# Side-Chain Recognition Between a Minibinder and a Carboxymuconolactone Decarboxylase-Like Protein

The target is a carboxymuconolactone decarboxylase-like domain-containing protein from Actinomycetes.

Target sequence: MTARMKNPASYFPDAQTVLPTLGQIPRDKGVDDETLELLHFRVSQINGCGWCLDFARRSIEKAGTGFEKYAVLPGWREATVFSDPQRAALALAEAMTRIADRPDAVDDAIWAEAEKHWSEEQLAAIVLWVATTNFYNRLNVTVKQVPGTW

Starting binder sequence: SEEVEEARRAVEEVERRIERGEFKDEEEEAEVVKDALDFVFNVWMMLYLSPLYSKADKEEAKEAFRELKKFLEKVKDPKVREELKKRIDKVL

Modelled complex:
């Protein structure tokens, strides 16, 4: 199996510099790496980005942090391994990923819960991170990027 | 990391082919060099998709760009050479 084309960003030099920068901006804004990875993984699950999930798997293995949280991530509402700030971020990320599915997808209750746990700058970083993750998911899914290839 | 090592091996293979003259013509050389650069850039972009990759992983990936840049002087097509130098310089 091969992708439909090379990564679309690879056709445009400016995209190859802008996109990594965009992915970096929300990091180091007070949101812990585990939360960012959980958000990336959950969004990638929802969008069905096999390439993104395989890459995340490699990163998790390298970090040596274990897969317990990721194995139960789709059931995070019932799981006991996520902190309240992580749960608020996950609810926000899921709603953002499904904004086309219903009006007012990111409703006031979701936002209010996120505000209880994250500062304004942290929320801006989370929103940007989740939007960027959705952007990368769309690139990879659209061209059927094969997991483990580049 | 494994991903960075893959990028380095791809660069090394292209370098060997350039040194040995293993291209049919300048067009094939340009395509193979562009493909290697795209591969290295894809690895670079991936390092920003996961917060679990360290600053050291990113620096190691930059070394692959530096190696490729050094061998761009051997690329015969001056338009390809300058285009690819500009792409690398934006990362470094």
């Amino acid at each position: 199996m091969t992708a439909r084309m090379k990564n679309p960003a690879s056709y445009f030099p400016d995209a190859q510099t802008v996109l990594p920068t965009l992915g970096q901006i929300p990091r180091d804004k007070g949101v812990d790496d585990e939360t960012l990875e959980l958000l990336h993984f959950r969004v990638s699950q929802i969008n069905g980005c096999g390439w993104c999930l395989d890459f995340a798997r490699r990163s998790i293995e390298k970090a040596g942090t274990g897969f317990e949280k990721y194995a139960v991530l789709p059931g995070w509402r019932e799981a006991t391994v996520f902190s309240d700030p992580q749960r608020a971020a996950l609810a926000l990320a899921e709603a953002m990923t499904r904004i086309a599915d219903r009006p007012d997808a990111v409703d006031d209750a979701i936002w209010a819960e996120a505000e209880k746990h994250w500062s304004e700058e942290q929320l801006a970083a989370i929103v940007l991170w989740v939007a960027t993750t959705n952007f990368y998911n769309r690139l990879n899914v659209t061209v059927k990027q094969v997991p483990g290839t580049w | 990391s494994e991903e960075v090592e893959e990028a380095r091996r791809a660069v090394e293979e292209v370098e060997r082919r350039i040194e040995r003259g293993e291209f049919k013509d300048e067009e094939e050389e340009a395509e193979v060099v562009k493909d290697a650069l795209d591969f290295v850039f894809n690895v670079w972009m991936m390092l920003y998709l996961s917060p679990l990759y360290s600053k050291a992983d990113k620096e190691e990936a930059k070394e692959a760009f530096r190696e490729l840049k050094k061998f761009l002087e051997k690329v015969k097509d001056p338009k390809v050479r300058e285009e690819l130098k500009k792409r690398i310089d934006k990362v470094l």

All structures and binding effects described here are predicted by computation, not measured in a laboratory.

## 1. Met46Ala and Pro51Ala

Binder Met46, in helix 2, packs against target Trp51, Phe55 and Trp150. Pro51, in the following loop, lies against target Asp33, Leu36, Glu37 and Trp129 and makes a backbone hydrogen bond to Arg27. With both changed to alanine, predicted binding is far better than that of the starting design, and this variant becomes the template for further mutation.

Ala46 gives up target Trp51, while Ala51 keeps proline's contacts and adds a backbone hydrogen bond to Glu37. Alanine has the amide hydrogen that proline lacks, a plausible source of the gain, though either mutation may contribute.

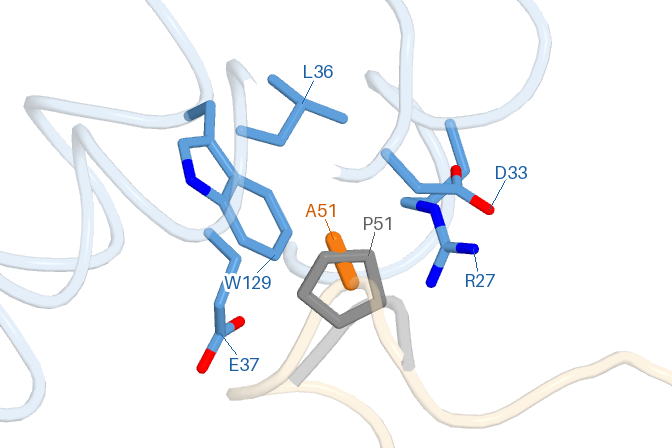
Pro51Ala beside target Arg27, Asp33, Leu36, Glu37 and Trp129, with the old side chain gray, the new one orange and target residues blue. Dashes in these pictures mark polar contacts in a single prediction; the text follows the consensus of the predictions, so the two can differ.

## 2. Glu6Asp and Ala51Pro

Binder Glu6, in helix 1, forms a salt bridge with target Arg58 and a hydrogen bond to Trp150; Ala51 bonds to Arg27 and Glu37. The sequence containing Glu6Asp and Ala51Pro is predicted to bind far more loosely.

Asp6, apparently too short, holds no lasting contact, and proline again forgoes the Glu37 bond. Either loss could be responsible.

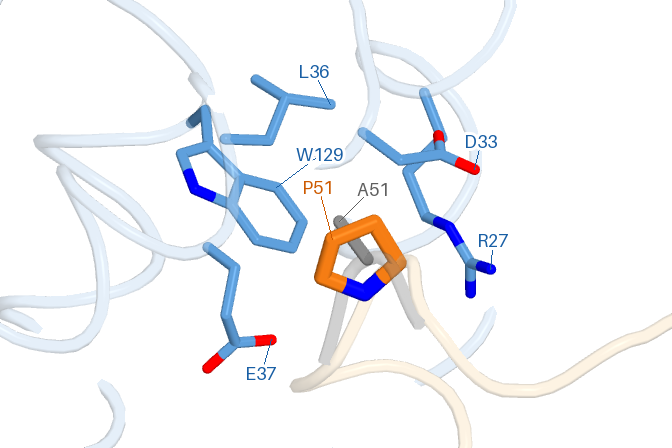
Ala51Pro among target Arg27, Asp33, Leu36, Glu37 and Trp129.

## 3. Glu3Leu and Asp57Arg

Binder Glu3, in helix 1, rests on target Phe55 and Trp150 and pairs with Arg58. Asp57, in helix 3, pairs with target Lys62. With Glu3Leu and Asp57Arg, predicted binding goes down sharply.

The complex cannot be modelled with confidence. Removing one acid and reversing the other's charge probably spoils the match to this basic patch.

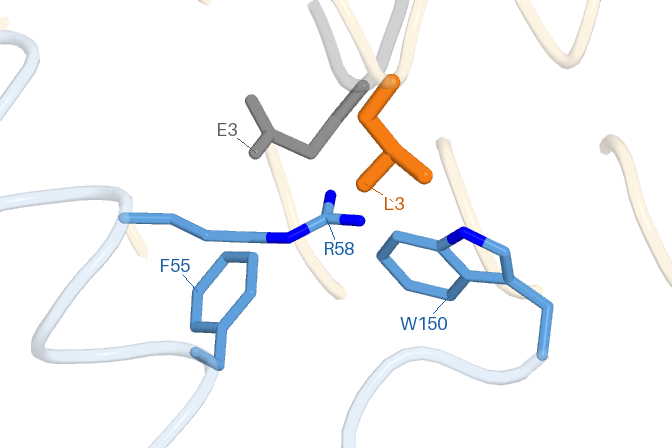
Glu3Leu, laid onto the template's pose, with target Phe55, Arg58 and Trp150.

## 4. Phe41Tyr and Tyr48Phe

In binder helix 2, Phe41 touches target Gln16, and Tyr48 covers Pro20, Gly23 and Gln24. Given Phe41Tyr and Tyr48Phe, the binder is expected to bind far worse.

Tyr41 still meets Gln16, but Phe48 retains only Gln24. Position 48 may prefer a ring with a polar group, or the added hydroxyl at 41 may be unwelcome.

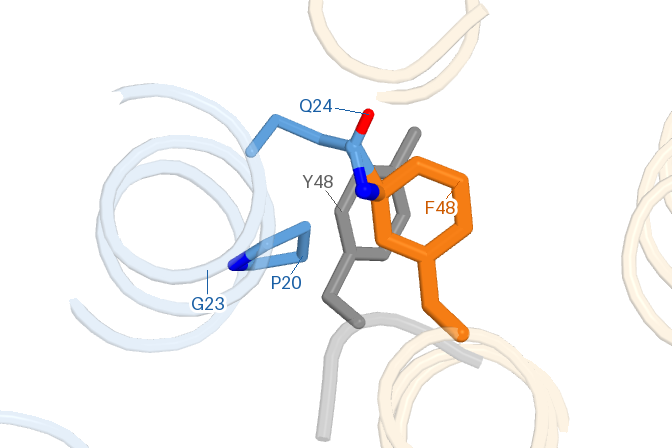
Tyr48Phe opposite target Pro20, Gly23 and Gln24.

## 5. Leu49Glu and Lys58Asn

Binder Leu49, at the end of helix 2, packs on target Trp51 and Tyr136, and its backbone bonds to His40. Lys58, in helix 3, hydrogen-bonds to target Gln24 near the like-charged Arg27. Predicted binding after Leu49Glu and Lys58Asn is much worse than the template's.

Glu49 gains a hydrogen bond to His40 but leaves Trp51, and Asn58 falls out of steady contact. Placing a charge among aromatic rings may cost more than the new bond repays.

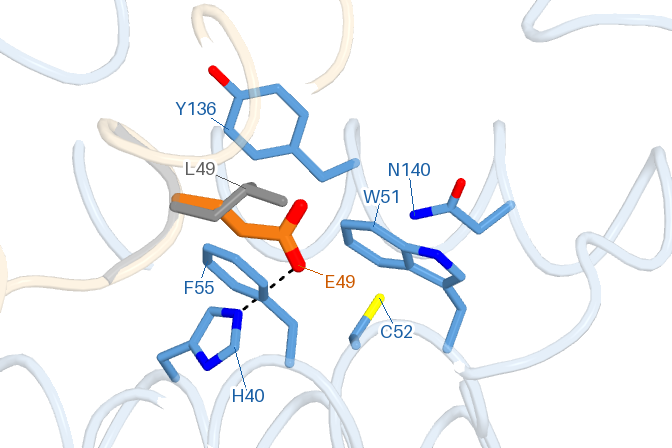
Leu49Glu near target His40, Trp51, Phe55 and Tyr136.

## 6. Val43Phe and Leu49Phe

Binder Val43, in helix 2, leans on target Trp150, while Leu49 sits against Trp51 and Tyr136. The sequence with phenylalanine at both positions is modelled as binding far more loosely.

No reliable binding arrangement emerges. One or both rings may be too bulky for the available space.

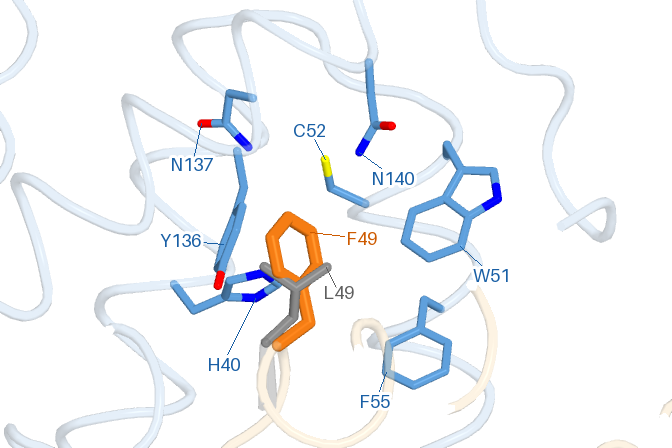
Leu49Phe with target His40, Trp51, Phe55 and Tyr136.

## 7. Met45Phe and Tyr53Phe

Binder Met45, in helix 2, contacts target Ala9, Gln16, Leu19 and Pro20. Loop residue Tyr53 packs on target Phe55, Ser59 and Lys62 and has a hydrogen bond, involving backbone, with Arg27. With Met45Phe and Tyr53Phe, computed binding drops steeply.

Phe45 trades Ala9 and Gln16 for Tyr136, and binder Tyr48 slips off target Gly23. Phe53 keeps its packing but loses the Arg27 bond. A rigid ring may fit less well than flexible methionine, though the lost bond could matter as much.

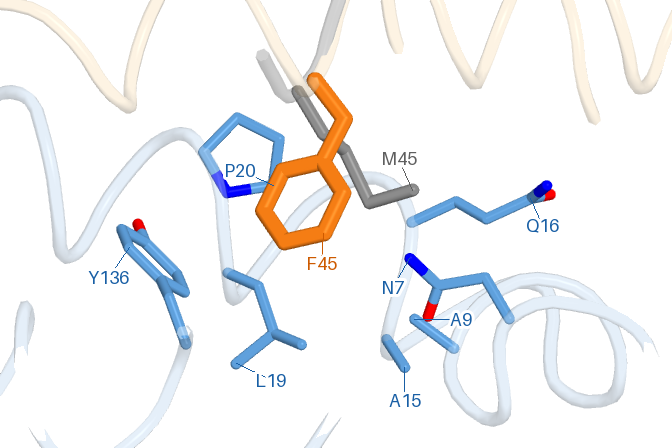
Met45Phe amid target Ala9, Gln16, Leu19, Pro20 and Tyr136.

## 8. Glu2Arg and Asp38His

Binder Glu2, in helix 1, only grazes target Arg58. Asp38, in helix 2, pairs with target Lys6, touches Ser10 and hydrogen-bonds to Gln16. Given Glu2Arg and Asp38His, the binder is predicted to bind far worse.

Arg2 brings positive charge close to target Arg57 and Arg58. His38 touches Lys6 and bonds to the Ser10 backbone, but the salt bridge and Gln16 bond are gone. Both mutations plausibly weaken charge complementarity.

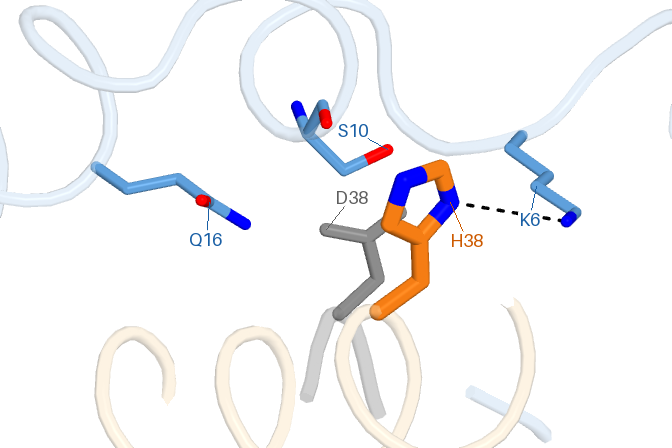
Asp38His beside target Lys6, Ser10 and Gln16.

## 9. Val43Ile and Ala46Val

Binder Val43 and Ala46, a helical turn apart, both touch target Trp150, and Ala46 also meets Phe55. After Val43Ile and Ala46Val, predicted binding is far below the template's.

The modelled placement is too uncertain to yield contacts. Size alone is a poor explanation at 46, where methionine once fitted, but valine's branching next to the backbone may crowd the target's rings.

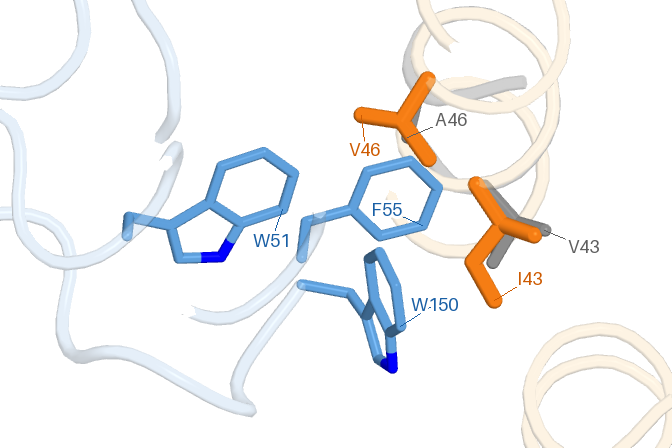
Ala46Val and Val43Ile facing target Trp51, Phe55 and Trp150.

## 10. Val14Leu and Val43Ile

Binder Val14, in helix 1, has no lasting target contact, whereas Val43 touches Trp150. The sequence containing Val14Leu and Val43Ile is predicted to bind about as tightly as the template, which is retained.

Leu14 remains out of contact, and Ile43 still packs on Trp150. This tolerance of isoleucine points to Ala46Val as the likelier trouble in step 9.

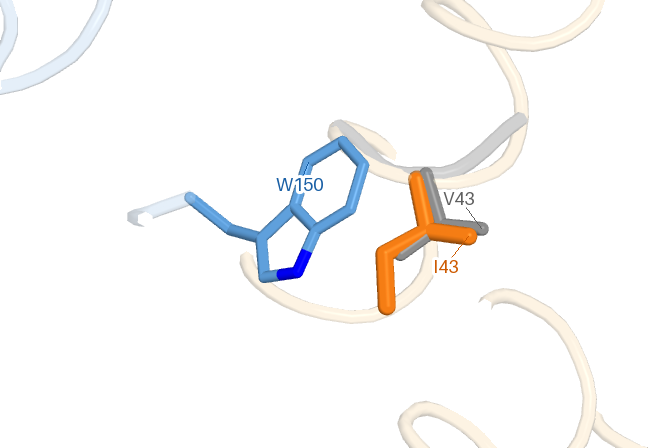
Val43Ile against target Trp150.

## 11. Asn42Gln and Trp44Phe

In binder helix 2, Asn42 brushes target Asn7, Ser10 and Trp150, and Trp44 packs on Pro20. With Asn42Gln and Trp44Phe, predicted binding falls a long way.

The binder finds no dependable position on the target. The longer amide may crowd its neighbours, or the smaller ring may cover Pro20 poorly; no contacts are available to decide.

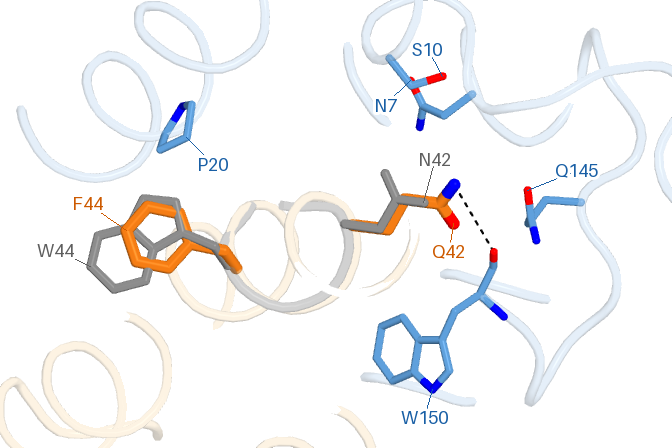
Asn42Gln and Trp44Phe with target Asn7, Ser10, Pro20 and Trp150.

## 12. Ser50Asp and Ala51Ser

Binder loop residue Ser50 hydrogen-bonds to target Glu37 and Ser59 and makes a backbone bond to Arg27. Ala51 nestles against target Asp33, Leu36, Glu37 and Trp129. Given Ser50Asp and Ala51Ser, the binder is expected to bind much worse.

Again no trustworthy complex results. Aspartate would probably repel Glu37, while serine would put a hydroxyl against the nonpolar Leu36 and Trp129.

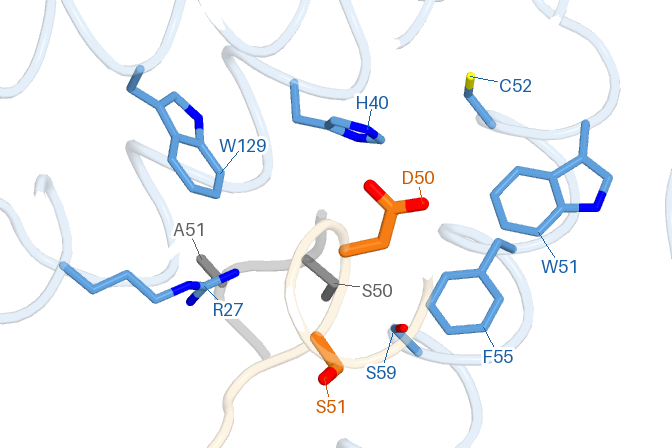
Ser50Asp and Ala51Ser near target Arg27, His40, Ser59 and Trp129.

## 13. Tyr48His and Leu49Gln

Binder Tyr48 spans target Pro20, Gly23 and Gln24, and Leu49 meets Trp51 and Tyr136, with a backbone bond to His40. Predicted binding after Tyr48His and Leu49Gln is better than the template's, and this variant becomes the new template.

His48 keeps only Pro20; Gln49 keeps Tyr136 and the His40 bond. The thinner contacts do not explain the gain. Histidine may satisfy a preference for a polar ring, and glutamine may suit the His40 neighbourhood without glutamate's charge, but neither is tested alone.

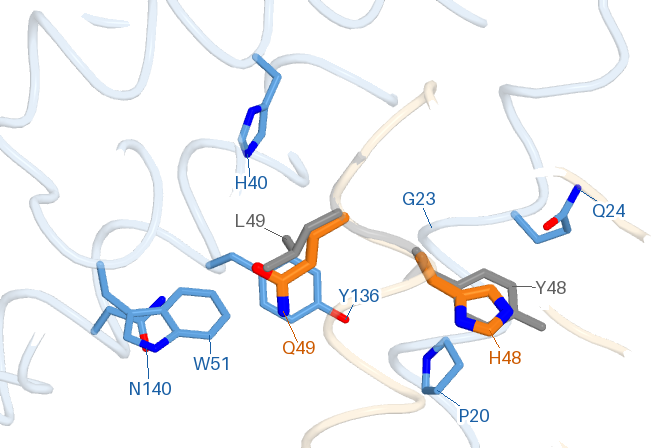
Leu49Gln and Tyr48His with target Pro20, Gly23, Gln24, His40, Trp51 and Tyr136.

## 14. Glu2Arg and Lys58Phe

Binder Glu2 now has no steady contact, and Lys58 still bonds to target Gln24 near Arg27. The sequence containing Glu2Arg and Lys58Phe is predicted to bind with roughly unchanged tightness, so the template stands.

Arg2 makes no lasting contact, which casts suspicion on Asp38His in step 8, although the template has since changed. Phe58 packs on Gln24, and relief of the repulsion from Arg27 may offset the lost hydrogen bond.

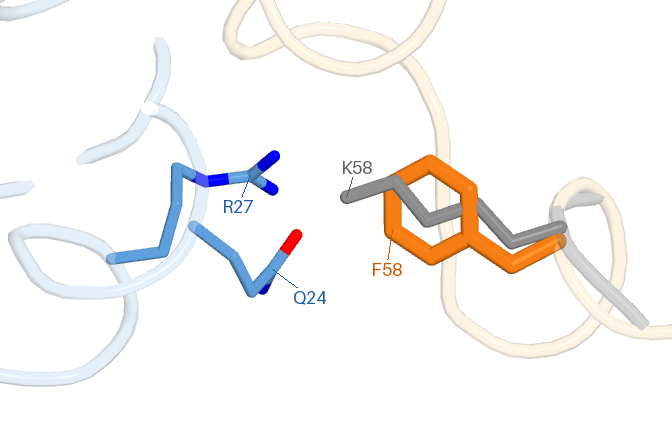
Lys58Phe beside target Gln24 and Arg27.

## 15. Asn42Ser and Arg87Tyr

Binder Asn42 lightly touches target Asn7, Ser10 and Trp150. Arg87, in helix 4, packs on target Pro13 and hydrogen-bonds to Gln16. With Asn42Ser and Arg87Tyr, predicted binding goes down.

Ser42 packs on Trp150 and Tyr87 keeps Pro13, but neither Tyr87 nor binder Asp38 now bonds to Gln16. Leaving that amide without these partners may explain the decline, even though Asp38 regains its salt bridge with Lys6.

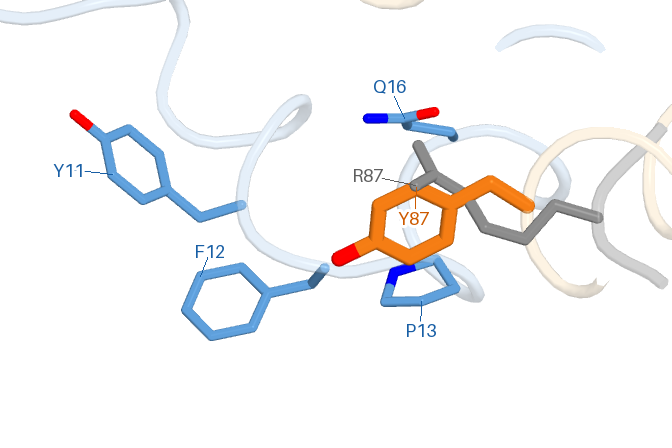
Arg87Tyr near target Pro13 and Gln16.

## 16. Ser50Glu and Tyr53Phe

Binder Ser50 bonds to target Glu37 and Ser59, both it and Tyr53 bond to Arg27, and Tyr53 lies along Phe55, Ser59 and Lys62. Given Ser50Glu and Tyr53Phe, the binder is predicted to bind far worse.

Glu50 reaches target His40 and Ala56 but replaces the Glu37 hydrogen bond with a clash of like charges. Phe53 again loses Arg27, and binder Leu52 loses its backbone bond to Lys62. Both acids tried at 50 accompany large losses, as does Phe53 each time, so the blame may be shared.

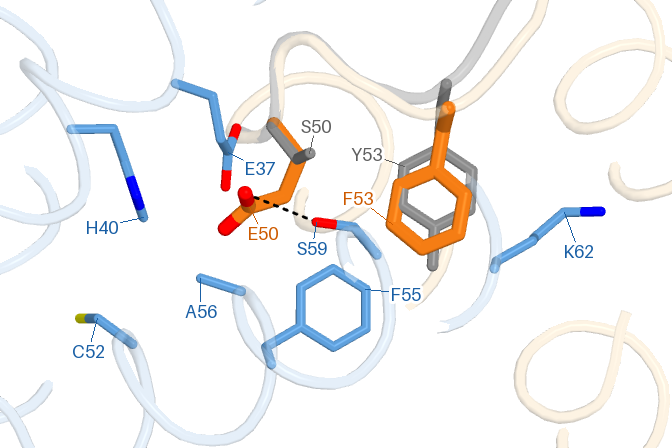
Ser50Glu and Tyr53Phe with target Glu37, His40, Phe55, Ser59 and Lys62.

## 17. Phe39Lys and Val43Ile

Binder Phe39 and Val43, in helix 2, both rest on target Trp150. Predicted binding after Phe39Lys and Val43Ile is on par with the template's, and neither mutation is kept.

Both new side chains still pack on Trp150. Lysine's aliphatic stem can apparently stand in for the ring at 39.

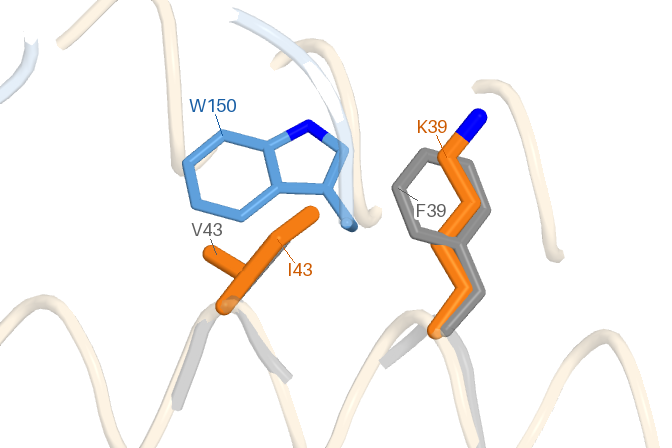
Phe39Lys and Val43Ile against target Trp150.

## What the target asks of a binder

The best design is that of step 13, carrying Met46Ala, Tyr48His, Leu49Gln and Pro51Ala. It is predicted to bind far better than the starting design, with a confidently modelled interface.

Final binder sequence: SEEVEEARRAVEEVERRIERGEFKDEEEEAEVVKDALDFVFNVWMALHQSALYSKADKEEAKEAFRELKKFLEKVKDPKVREELKKRIDKVL

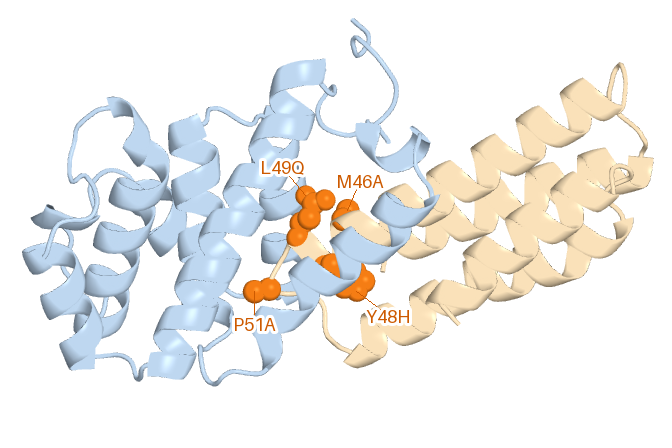
The final complex, with the target pale blue, the binder pale orange and the side chains that differ from the start as orange spheres.

Binder helix 2 and the following loop carry most of the interface. Because mutations come in pairs, preferences at single positions are inferences. In the loop, the predictions favor small, neutral Ser50 and Ala51, whose side chain and backbone, respectively, can bond to target Glu37, followed by Leu52 and Tyr53 packed around target Ser59. Along the helix they favor alanine at 46 against target Phe55 and Trp150, a polar ring at 48 and an uncharged amide at 49, with Trp44 and Met45 retained over target Pro20.

At the edges, they favor acids at binder positions 3 and 57 opposite target Arg58 and Lys62, the reach of Glu6 to Trp150, and Asp38 and Arg87 as partners for Gln16. Positions 2, 14, 39 and 58 appear more forgiving, and 43 accepts isoleucine. The predictions argue against acids at 49 or 50, proline at 51, valine at 46, and phenylalanine at 43, 45, 48, 49 or 53.